The binding site on PlyM32 posed a mixed chemical problem: charged side chains, most of them basic, lay among aromatic rings and exposed loop backbone. A binder had to cover the nonpolar surfaces while finding partners for polar groups that would otherwise face water. All structures and binding effects described here were predicted by computation, not measured in a laboratory.

Target sequence: MRKIKEIIVHCSATREGKPFTVADIERWHRERGWKGCGYHYVITLDGKVEQGRPEQIAGAHCSGRNSESIGVCYIGGCDLVGKSKDTRTPEQKKAMVTLIRQLMQTHGISIKDVRCHNEFSTRACPSFSVQKLHKEILEG

Starting binder, 68 residues: NFLDALGLHSPAQIEAKLERLMAAFARFMKAVAEGKSGKSPKEIKAVTDAYDEMKGKLNQALDTDDEQ

Computed backbone of the complex, before any changes:
């Protein structure tokens, strides 16, 4: 069982309102030559948490951090014209907080080790700040 | 590999393709909003679906890590 020290949050960087699923993400990742979905969890527009890659297997979502992290992706992250925007539905926000709290308990992860992809990349993913995410997790 | 099929071998090439795609889509949607696209509702849906699929693939290629 691999040791999990971080949770890293992503978006699919897809247009607001488009109901992509983990199957779509996995298809795109396989079409680029990968063995499956690079994220461990994908949260659809209606707040359903779909499993991607099994937690026992390192993800392919954040360079240098895959071996000891869980990747959580929500569907969305761009406005109707393709610019970065926090497009999480109310259902996605609730599901994200619930999932992250469960993973924190399961793996003994403190809030400081819940991260956003944009802390490690110049791209905007997940289209909101880690401070916003931490506030949501701590305040509910 | 879909990136090889499109001749996209670097992040810079992928970003350039994405920028051109987004610009073309913006022009198309402006034409739709102005009633000037010349496309049926079915044809408009086909264009927007194709855009969303390609945008998803390109952004995921930029936003995810390799499996190495």
């Amino acid at each position: 069982m691999r040791k999990i020290k971080e949770i890293i949050v992503h978006c699919s960087a897809t247009r607001e309102g488009k109901p992509f699923t983990v199957a779509d993400i996995e298809r795109w990742h396989r079409e680029r030559g990968w063995k499956g979905c690079g994220y461990h969890y994908v949260i659809t527009l209606d707040g359903k948490v779909e499993q991607g890659r099994p937690e026992q297997i390192a993800g392919a979502h954040c360079s240098g951090r895959n071996s000891e992290s869980i990747g959580v992706c929500y569907i969305g992250g761009c406005d109707l014209v393709g610019k970065s925007k926090d497009t999480r539905t109310p259902e996605q926000k609730k599901a994200m907080v619930t999932l992250i709290r469960q993973l924190m308990q399961t793996h003994g992860i403190s809030i400081k080790d819940v991260r956003c992809h944009n802390e490690f990349s110049t791209r905007a993913c997940p289209s909101f700040s880690v401070q916003k995410l931490h506030k949501e997790i701590l305040e509910g | 590999n879909f990136l090889d099929a499109l001749g996209l071998h670097s992040p810079a090439q992928i970003e350039a393709k994405l920028e051109r795609l987004m610009a073309a889509f913006a022009r198309f949607m402006k034409a739709v909003a102005e009633g000037k696209s010349g496309k049926s509702p079915k044809e408009i849906k086909a264009v927007t679906d194709a855009y969303d699929e390609m945008k998803g693939k390109l952004n995921q290629a930029l936003d995810t890590d390799d499996e190495q």

This minibinder met the target mainly through helix 3 and the tail following it. Each step edited the best design so far and was compared with it. Edited positions were always the binder's; target residues are marked as such.

## Step 1: Met22 and Asp63

Glutamate went in place of Met22, which lay against target Gly82 from helix 2, and asparagine in place of Asp63, a helix 3 residue salt-bridged to target Arg123. Predicted affinity was higher, and both edits were kept. Glu22 only grazed its neighbor, while Asn63 stayed against the arginine without the salt bridge. Binder Tyr51 newly reached target Arg15, which may have helped, though neither edit could be credited alone.

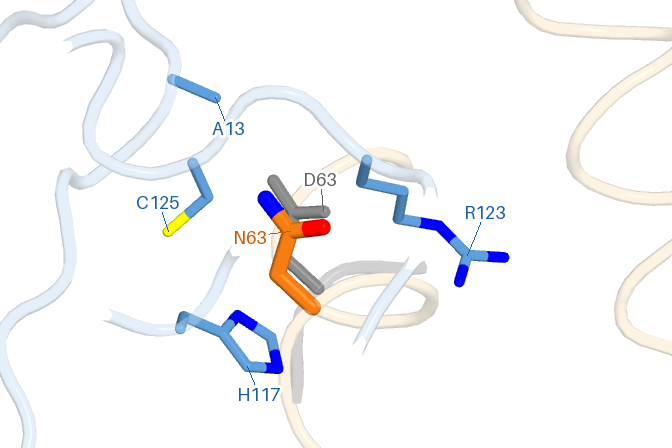
Asparagine (orange) in place of Asp63 (gray), with target residues including His117 and Arg123 in blue. Only one of the repeated predictions is pictured each time, with dashes for its possible hydrogen bonds; the discussion ignores those that don't recur across predictions.

## Step 2: Gln60 and Thr64

This step put tyrosine in place of Gln60 and phenylalanine in place of Thr64. Gln60, on helix 3, had hydrogen-bonded to target His29, Tyr39 and the Ser12 backbone, and Thr64, in the tail, to target Arg32. The calculation disfavored the pair, which was dropped. Both rings found packing partners, but of those hydrogen bonds only that to target His29 survived, suggesting that bulk was a poor substitute for polar contacts.

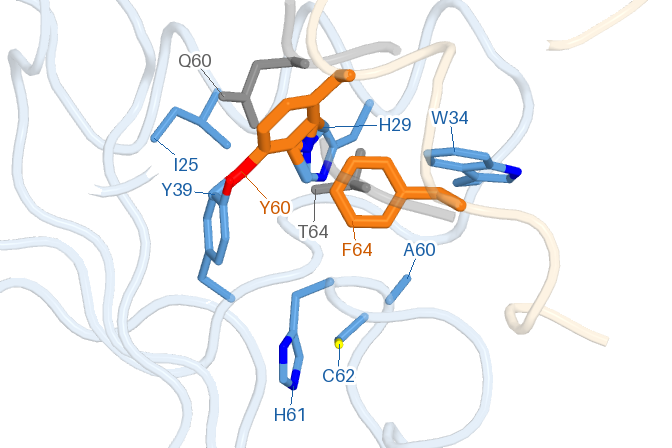
Tyrosine in place of Gln60 and phenylalanine in place of Thr64, near target His29, Trp34 and Tyr39.

## Step 3: Gln68

Methionine was tried in place of Gln68, the terminal residue, which had no lasting target contact. Predicted affinity was essentially unchanged, so glutamine stayed. Methionine found no partner either, the likely reason it mattered so little.

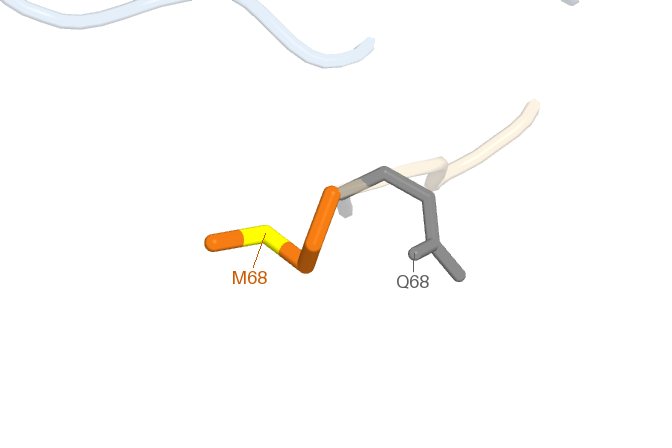
Methionine in place of Gln68, with no target residue close enough to draw.

## Step 4: Lys39 and Lys55

Phenylalanine went in place of Lys39, a loop residue outside the interface, and leucine in place of Lys55, which touched target Cys78 and hydrogen-bonded to the target Gly82 backbone from helix 3. Together they were predicted to strengthen binding and were carried forward. Phe39 made no steady contact, but Leu55 settled against target Arg15, and binder Tyr51 gained a hydrogen bond to the target Val81 backbone. Removing positive charge near an arginine plausibly helped.

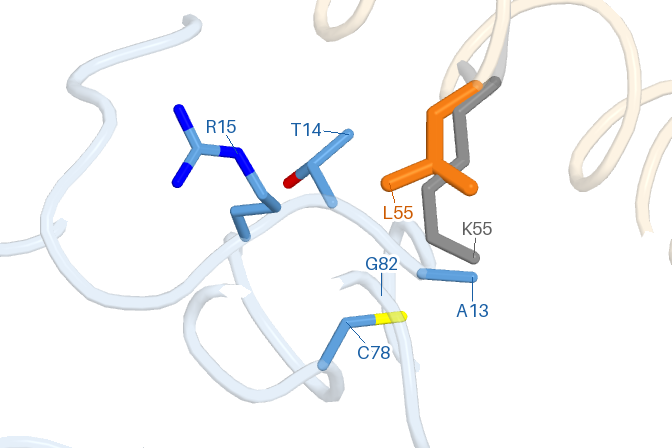
Leucine in place of Lys55, near target Arg15, Cys78 and Gly82.

## Step 5: Glu53 and Lys57

Helix 3 received glutamine in place of Glu53 and glutamate in place of Lys57. The originals both lay against target Trp28 and formed salt bridges with target Arg27 and Glu31, respectively. Predicted affinity was lower, and neither edit was retained. Gln53 still hydrogen-bonded to the arginine, but the bridges were gone and Glu57 faced another glutamate. Poorer charge matching was the likely cause.

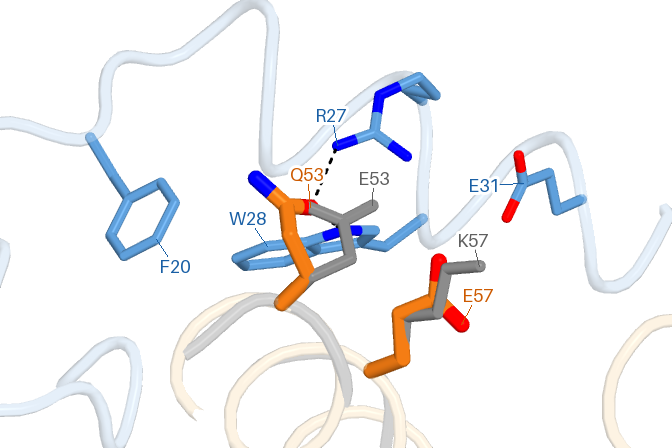
Glutamine in place of Glu53 and glutamate in place of Lys57, near target Arg27, Trp28 and Glu31.

## Step 6: Leu18 and Glu53

The edits were tryptophan in place of Leu18, a helix 2 residue without a target partner, and aspartate in place of Glu53, which held target Arg27 and Trp28. They were predicted to weaken binding greatly and were discarded. Asp53 kept those partners and Trp18 found none, but binder Tyr51 lost its contacts and binder Asp52 left target Phe20. Either the shorter acid or the bulky ring may have disturbed how the helices sat.

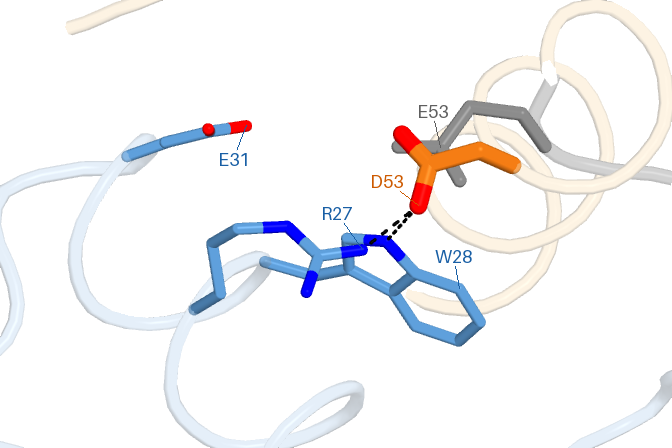
Aspartate in place of Glu53, near target Arg27, Trp28 and Glu31.

## Step 7: Glu15 and Asp52

Lysine went in place of Glu15, which brushed target Arg123 from helix 2, and asparagine in place of Asp52, which formed salt bridges with target Arg15 and Lys18 from helix 3. Predicted affinity was far lower, and the pair was dropped. The binder shifted, Asn52 lost the bridges, and Lys15 had no steady partner. Asparagine resembles aspartate in size, so lost charge was a likely cause, perhaps compounded by adding lysine near a basic surface.

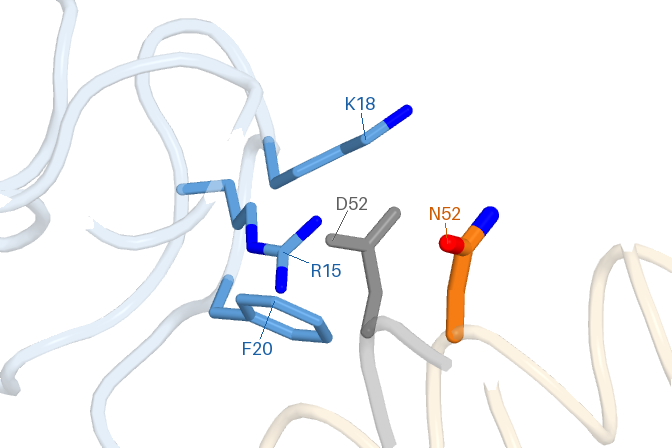
Asparagine in place of Asp52, near target Arg15, Lys18 and Phe20.

## Step 8: Leu55

Proline was put in place of Leu55, which rested on target Arg15. The calculation strongly disfavored it, so leucine remained. Proline scarcely reached the arginine, and binder Tyr51 and Asn59 lost hydrogen bonds to the target. Lacking the backbone hydrogen that a helix needs, proline probably distorted helix 3.

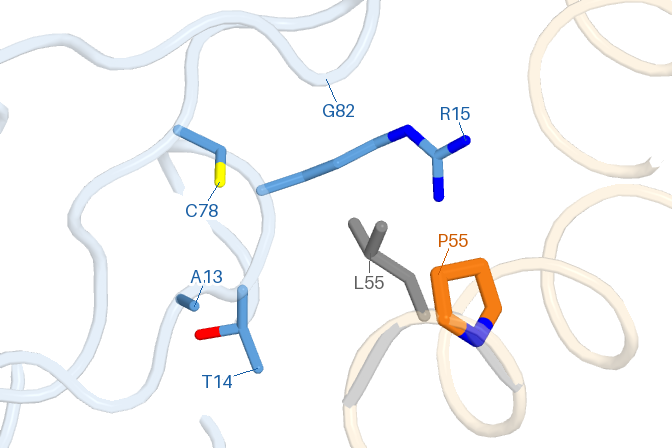
Proline in place of Leu55, near target Ala13, Thr14 and Arg15.

## Step 9: Thr48 and Tyr51

On helix 3, isoleucine went in place of Thr48, which skimmed target Arg15 and Lys18, and phenylalanine in place of Tyr51, which lay on target Arg15 and hydrogen-bonded to the target Val81 backbone. Predicted affinity hardly moved, and the best design so far stood. Ile48 remained peripheral, while Phe51 kept the packing without the hydrogen bond, suggesting that the hydroxyl was dispensable.

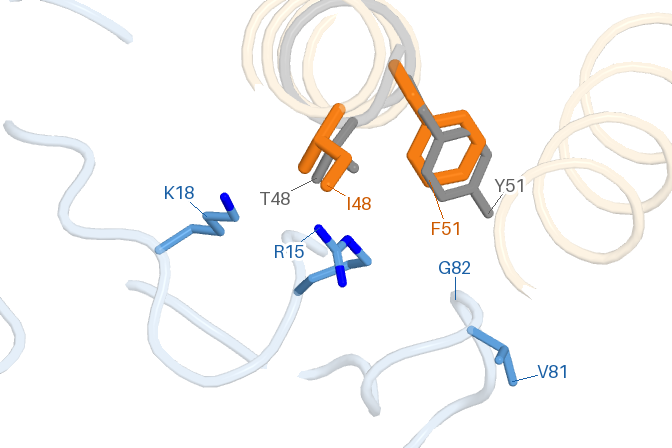
Isoleucine in place of Thr48 and phenylalanine in place of Tyr51, near target Arg15, Lys18 and Val81.

## Step 10: Asn1 and Asn59

Tyrosine went in place of both Asn1, which hydrogen-bonded to the target Arg32 backbone, and Asn59 of helix 3, which bonded to target Arg123 and the target Ala13 backbone. This was predicted to weaken binding sharply and was not kept. Tyr1 lay against target Gly33 and Tyr59 against the asparagine's former partners, with none of those bonds. Binder Leu55 also left target Arg15, so a ring may have crowded the interface.

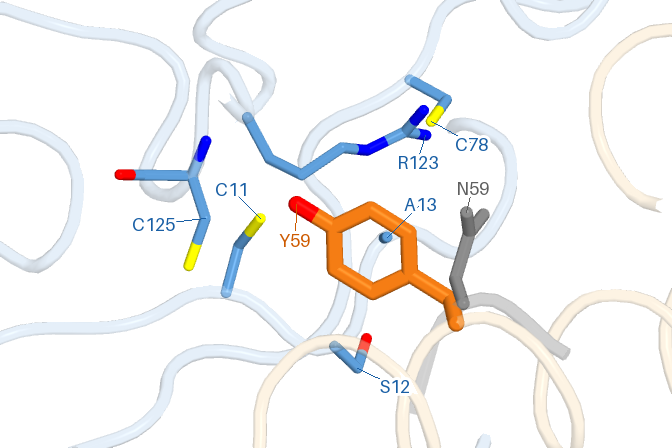
Tyrosine in place of Asn59, near target Ser12, Ala13 and Arg123.

## Step 11: Gln60 and Asn63

Tyrosine was tried in place of Gln60, with its hydrogen bonds to target Ser12, His29 and Tyr39, and in place of Asn63, by now hydrogen-bonded to target Arg123. Predicted affinity was much lower, and both were rejected. Tyr60 touched target His29 and Tyr39, and Tyr63 target His117, Arg123 and Cys125, without hydrogen bonding. As in step 2, packing apparently could not replace a polar network, although Tyr60 was never tested alone.

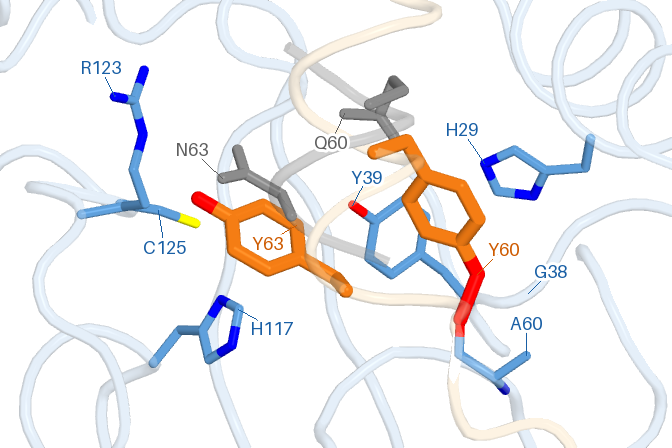
Tyrosine in place of both Gln60 and Asn63, near target His29, Tyr39, His117 and Arg123.

## Step 12: Asn59

Serine went in place of Asn59, the link between target Ala13 and Arg123. The edit was disfavored by the calculation and set aside. Ser59 only brushed target Ser12 and Ala13, probably being too short to make the same hydrogen bonds. Together with step 10, this suggested that length mattered here as well as polarity.

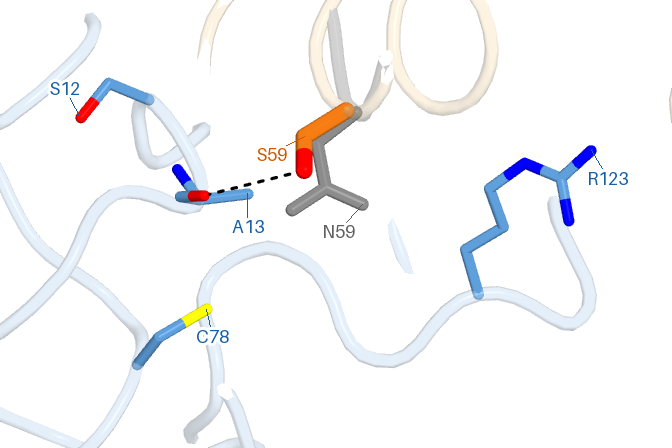
Serine in place of Asn59, near target Ser12, Ala13 and Arg123.

## Step 13: Asp52 and Asp65

Glutamine was put in place of Asp52, the partner of target Arg15 and Lys18, and in place of Asp65, which lightly touched target Arg32 and Trp34 from the tail. Predicted affinity was far lower, so both aspartates stayed. Gln52 met the lysine but formed no salt bridges, and Gln65 remained marginal. Like step 7, this pointed to the charge at position 52 without isolating it.

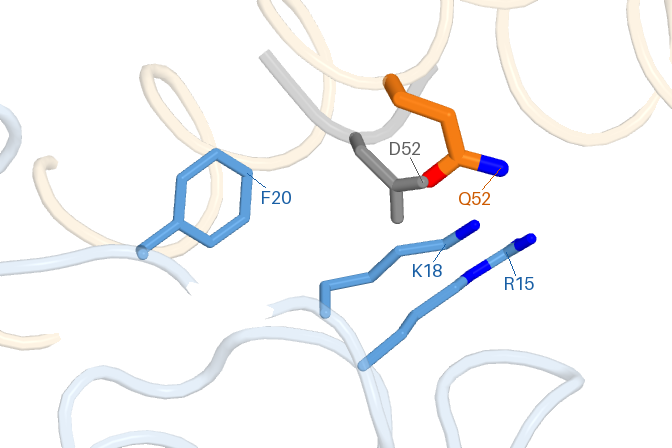
Glutamine in place of Asp52, near target Arg15, Lys18 and Phe20.

## Step 14: Phe2 and Glu15

Glycine went in place of Phe2, which covered target Glu31 and Arg32 from helix 1, and phenylalanine in place of Glu15, at the edge of target Arg123. The combination was predicted to weaken binding and was dropped. Gly2 preserved a backbone hydrogen bond to target Glu31 but lost the packing, and Phe15 made only faint contact. Losing either the ring or the acid could have been responsible.

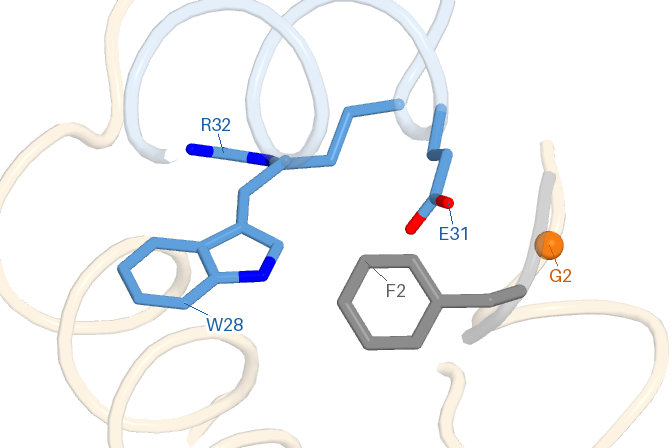
Glycine in place of Phe2, near target Trp28, Glu31 and Arg32.

## Step 15: Leu55 and Leu62

Helix 3 took glutamine in place of both Leu55 and Leu62, which leaned on target Arg15 and Arg123, respectively. The calculation disfavored this, and the leucines were retained. Gln55 hydrogen-bonded to the target Arg15 backbone and Gln62 kept its partner, while binder Tyr51 lost its hydrogen bond. Arginine has a hydrocarbon stem, which nonpolar neighbors may have suited better.

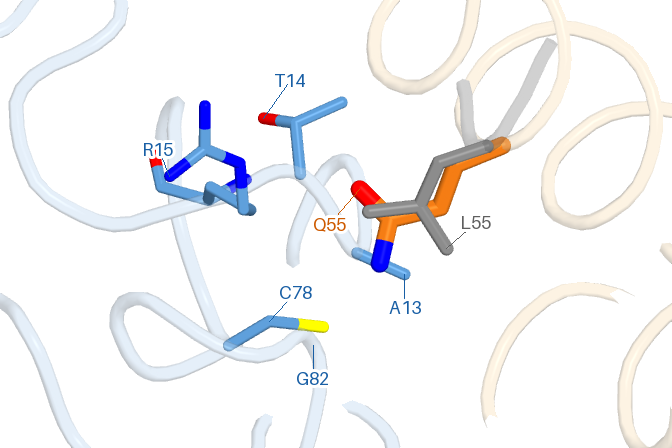
Glutamine in place of Leu55, near target Thr14, Arg15 and Gly82.

## Step 16: Met29

Leucine was tried in place of Met29, a helix 2 residue with no consistent target contact. Predicted affinity was higher, and the edit joined the best design so far. Leu29 lightly touched target Leu80 and Val81. A less flexible side chain may have suited that nonpolar patch, but such faint contact did not fully explain the gain.

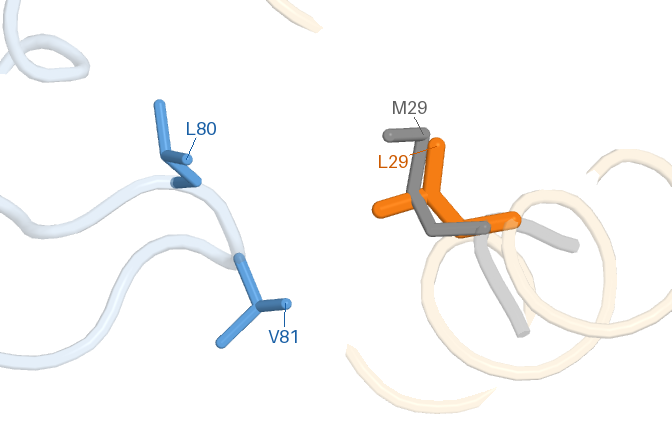
Leucine in place of Met29, near target Leu80 and Val81.

## Step 17: Leu62 and Asp66

Valine went in place of Leu62, beside target Arg123, and leucine in place of Asp66, a tail residue hydrogen-bonded to target Ser63. The calculation showed no clear preference, and neither was adopted. Val62 kept the arginine contact, while Leu66 moved onto target Trp34, perhaps offsetting the lost hydrogen bond.

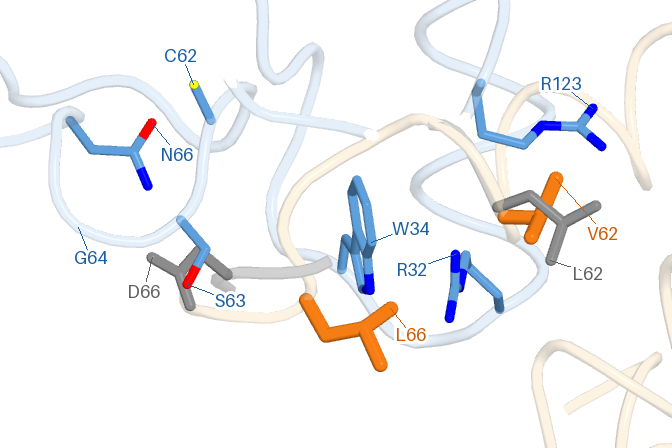
Valine in place of Leu62 and leucine in place of Asp66, near target Trp34, Ser63 and Arg123.

## Step 18: Gly56

Tyrosine was put in place of Gly56, where helix 3 just grazed target Thr14 and Trp28. It was predicted to weaken binding greatly, so glycine stayed. The ring pressed against target Ser12, Thr14 and Trp28, while binder Asn1 and Phe2 lost their packing on the target. There was probably too little room for so large a side chain.

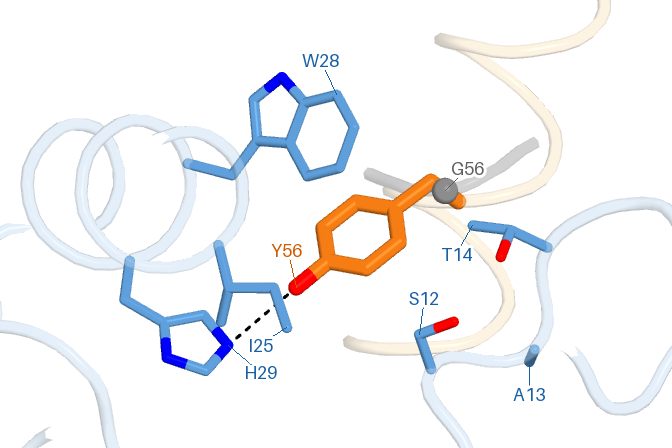
Tyrosine in place of Gly56, near target Ser12, Thr14 and Trp28.

## The resulting design and what the target favored

The best design overall came from step 16, with far higher predicted affinity than the start. It carried Glu22 and Asn63 from step 1, Phe39 and Leu55 from step 4, and Leu29.

Final sequence: NFLDALGLHSPAQIEAKLERLEAAFARFLKAVAEGKSGFSPKEIKAVTDAYDEMLGKLNQALNTDDEQ

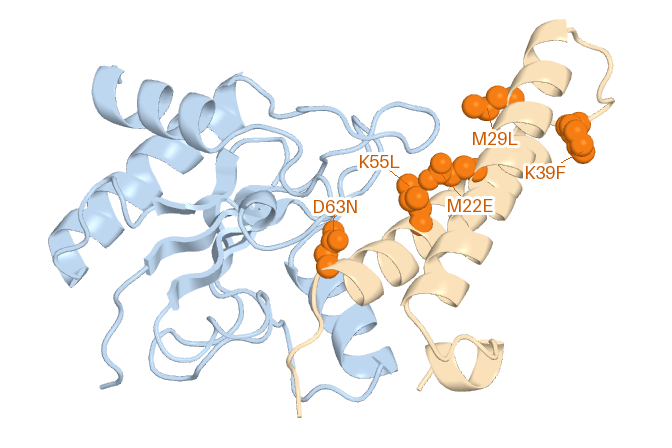
The final complex, with the target pale blue, the binder pale orange and side chains differing from the start as orange spheres.

The predictions favored an interface built on helix 3, with matched charges: binder Asp52 against target Arg15 and Lys18, binder Glu53 against target Arg27, and binder Lys57 against target Glu31. They also favored amides of suitable length, with Asn59 linking target Ala13 and Arg123, and Gln60 bonding to target Ser12, His29 and Tyr39.

Around these, the calculation preferred nonpolar support: leucine at binder position 55 beside target Arg15, leucine at 29 near target Leu80 and Val81, and possibly the ring of Phe2. Within paired edits, it tolerated phenylalanine at 51, valine at 62 and changes at 48 and 66, while position 68 accepted methionine on its own.

The predictions argued against neutralizing or reversing the paired charges, shortening Asn59, putting proline at 55, and placing large rings at 56, 59 or 60. That advice was firmest for the edits tested alone at 55, 56 and 59. Across the site, extra packing was seldom predicted to repay the loss of a well-placed salt bridge or hydrogen-bond network.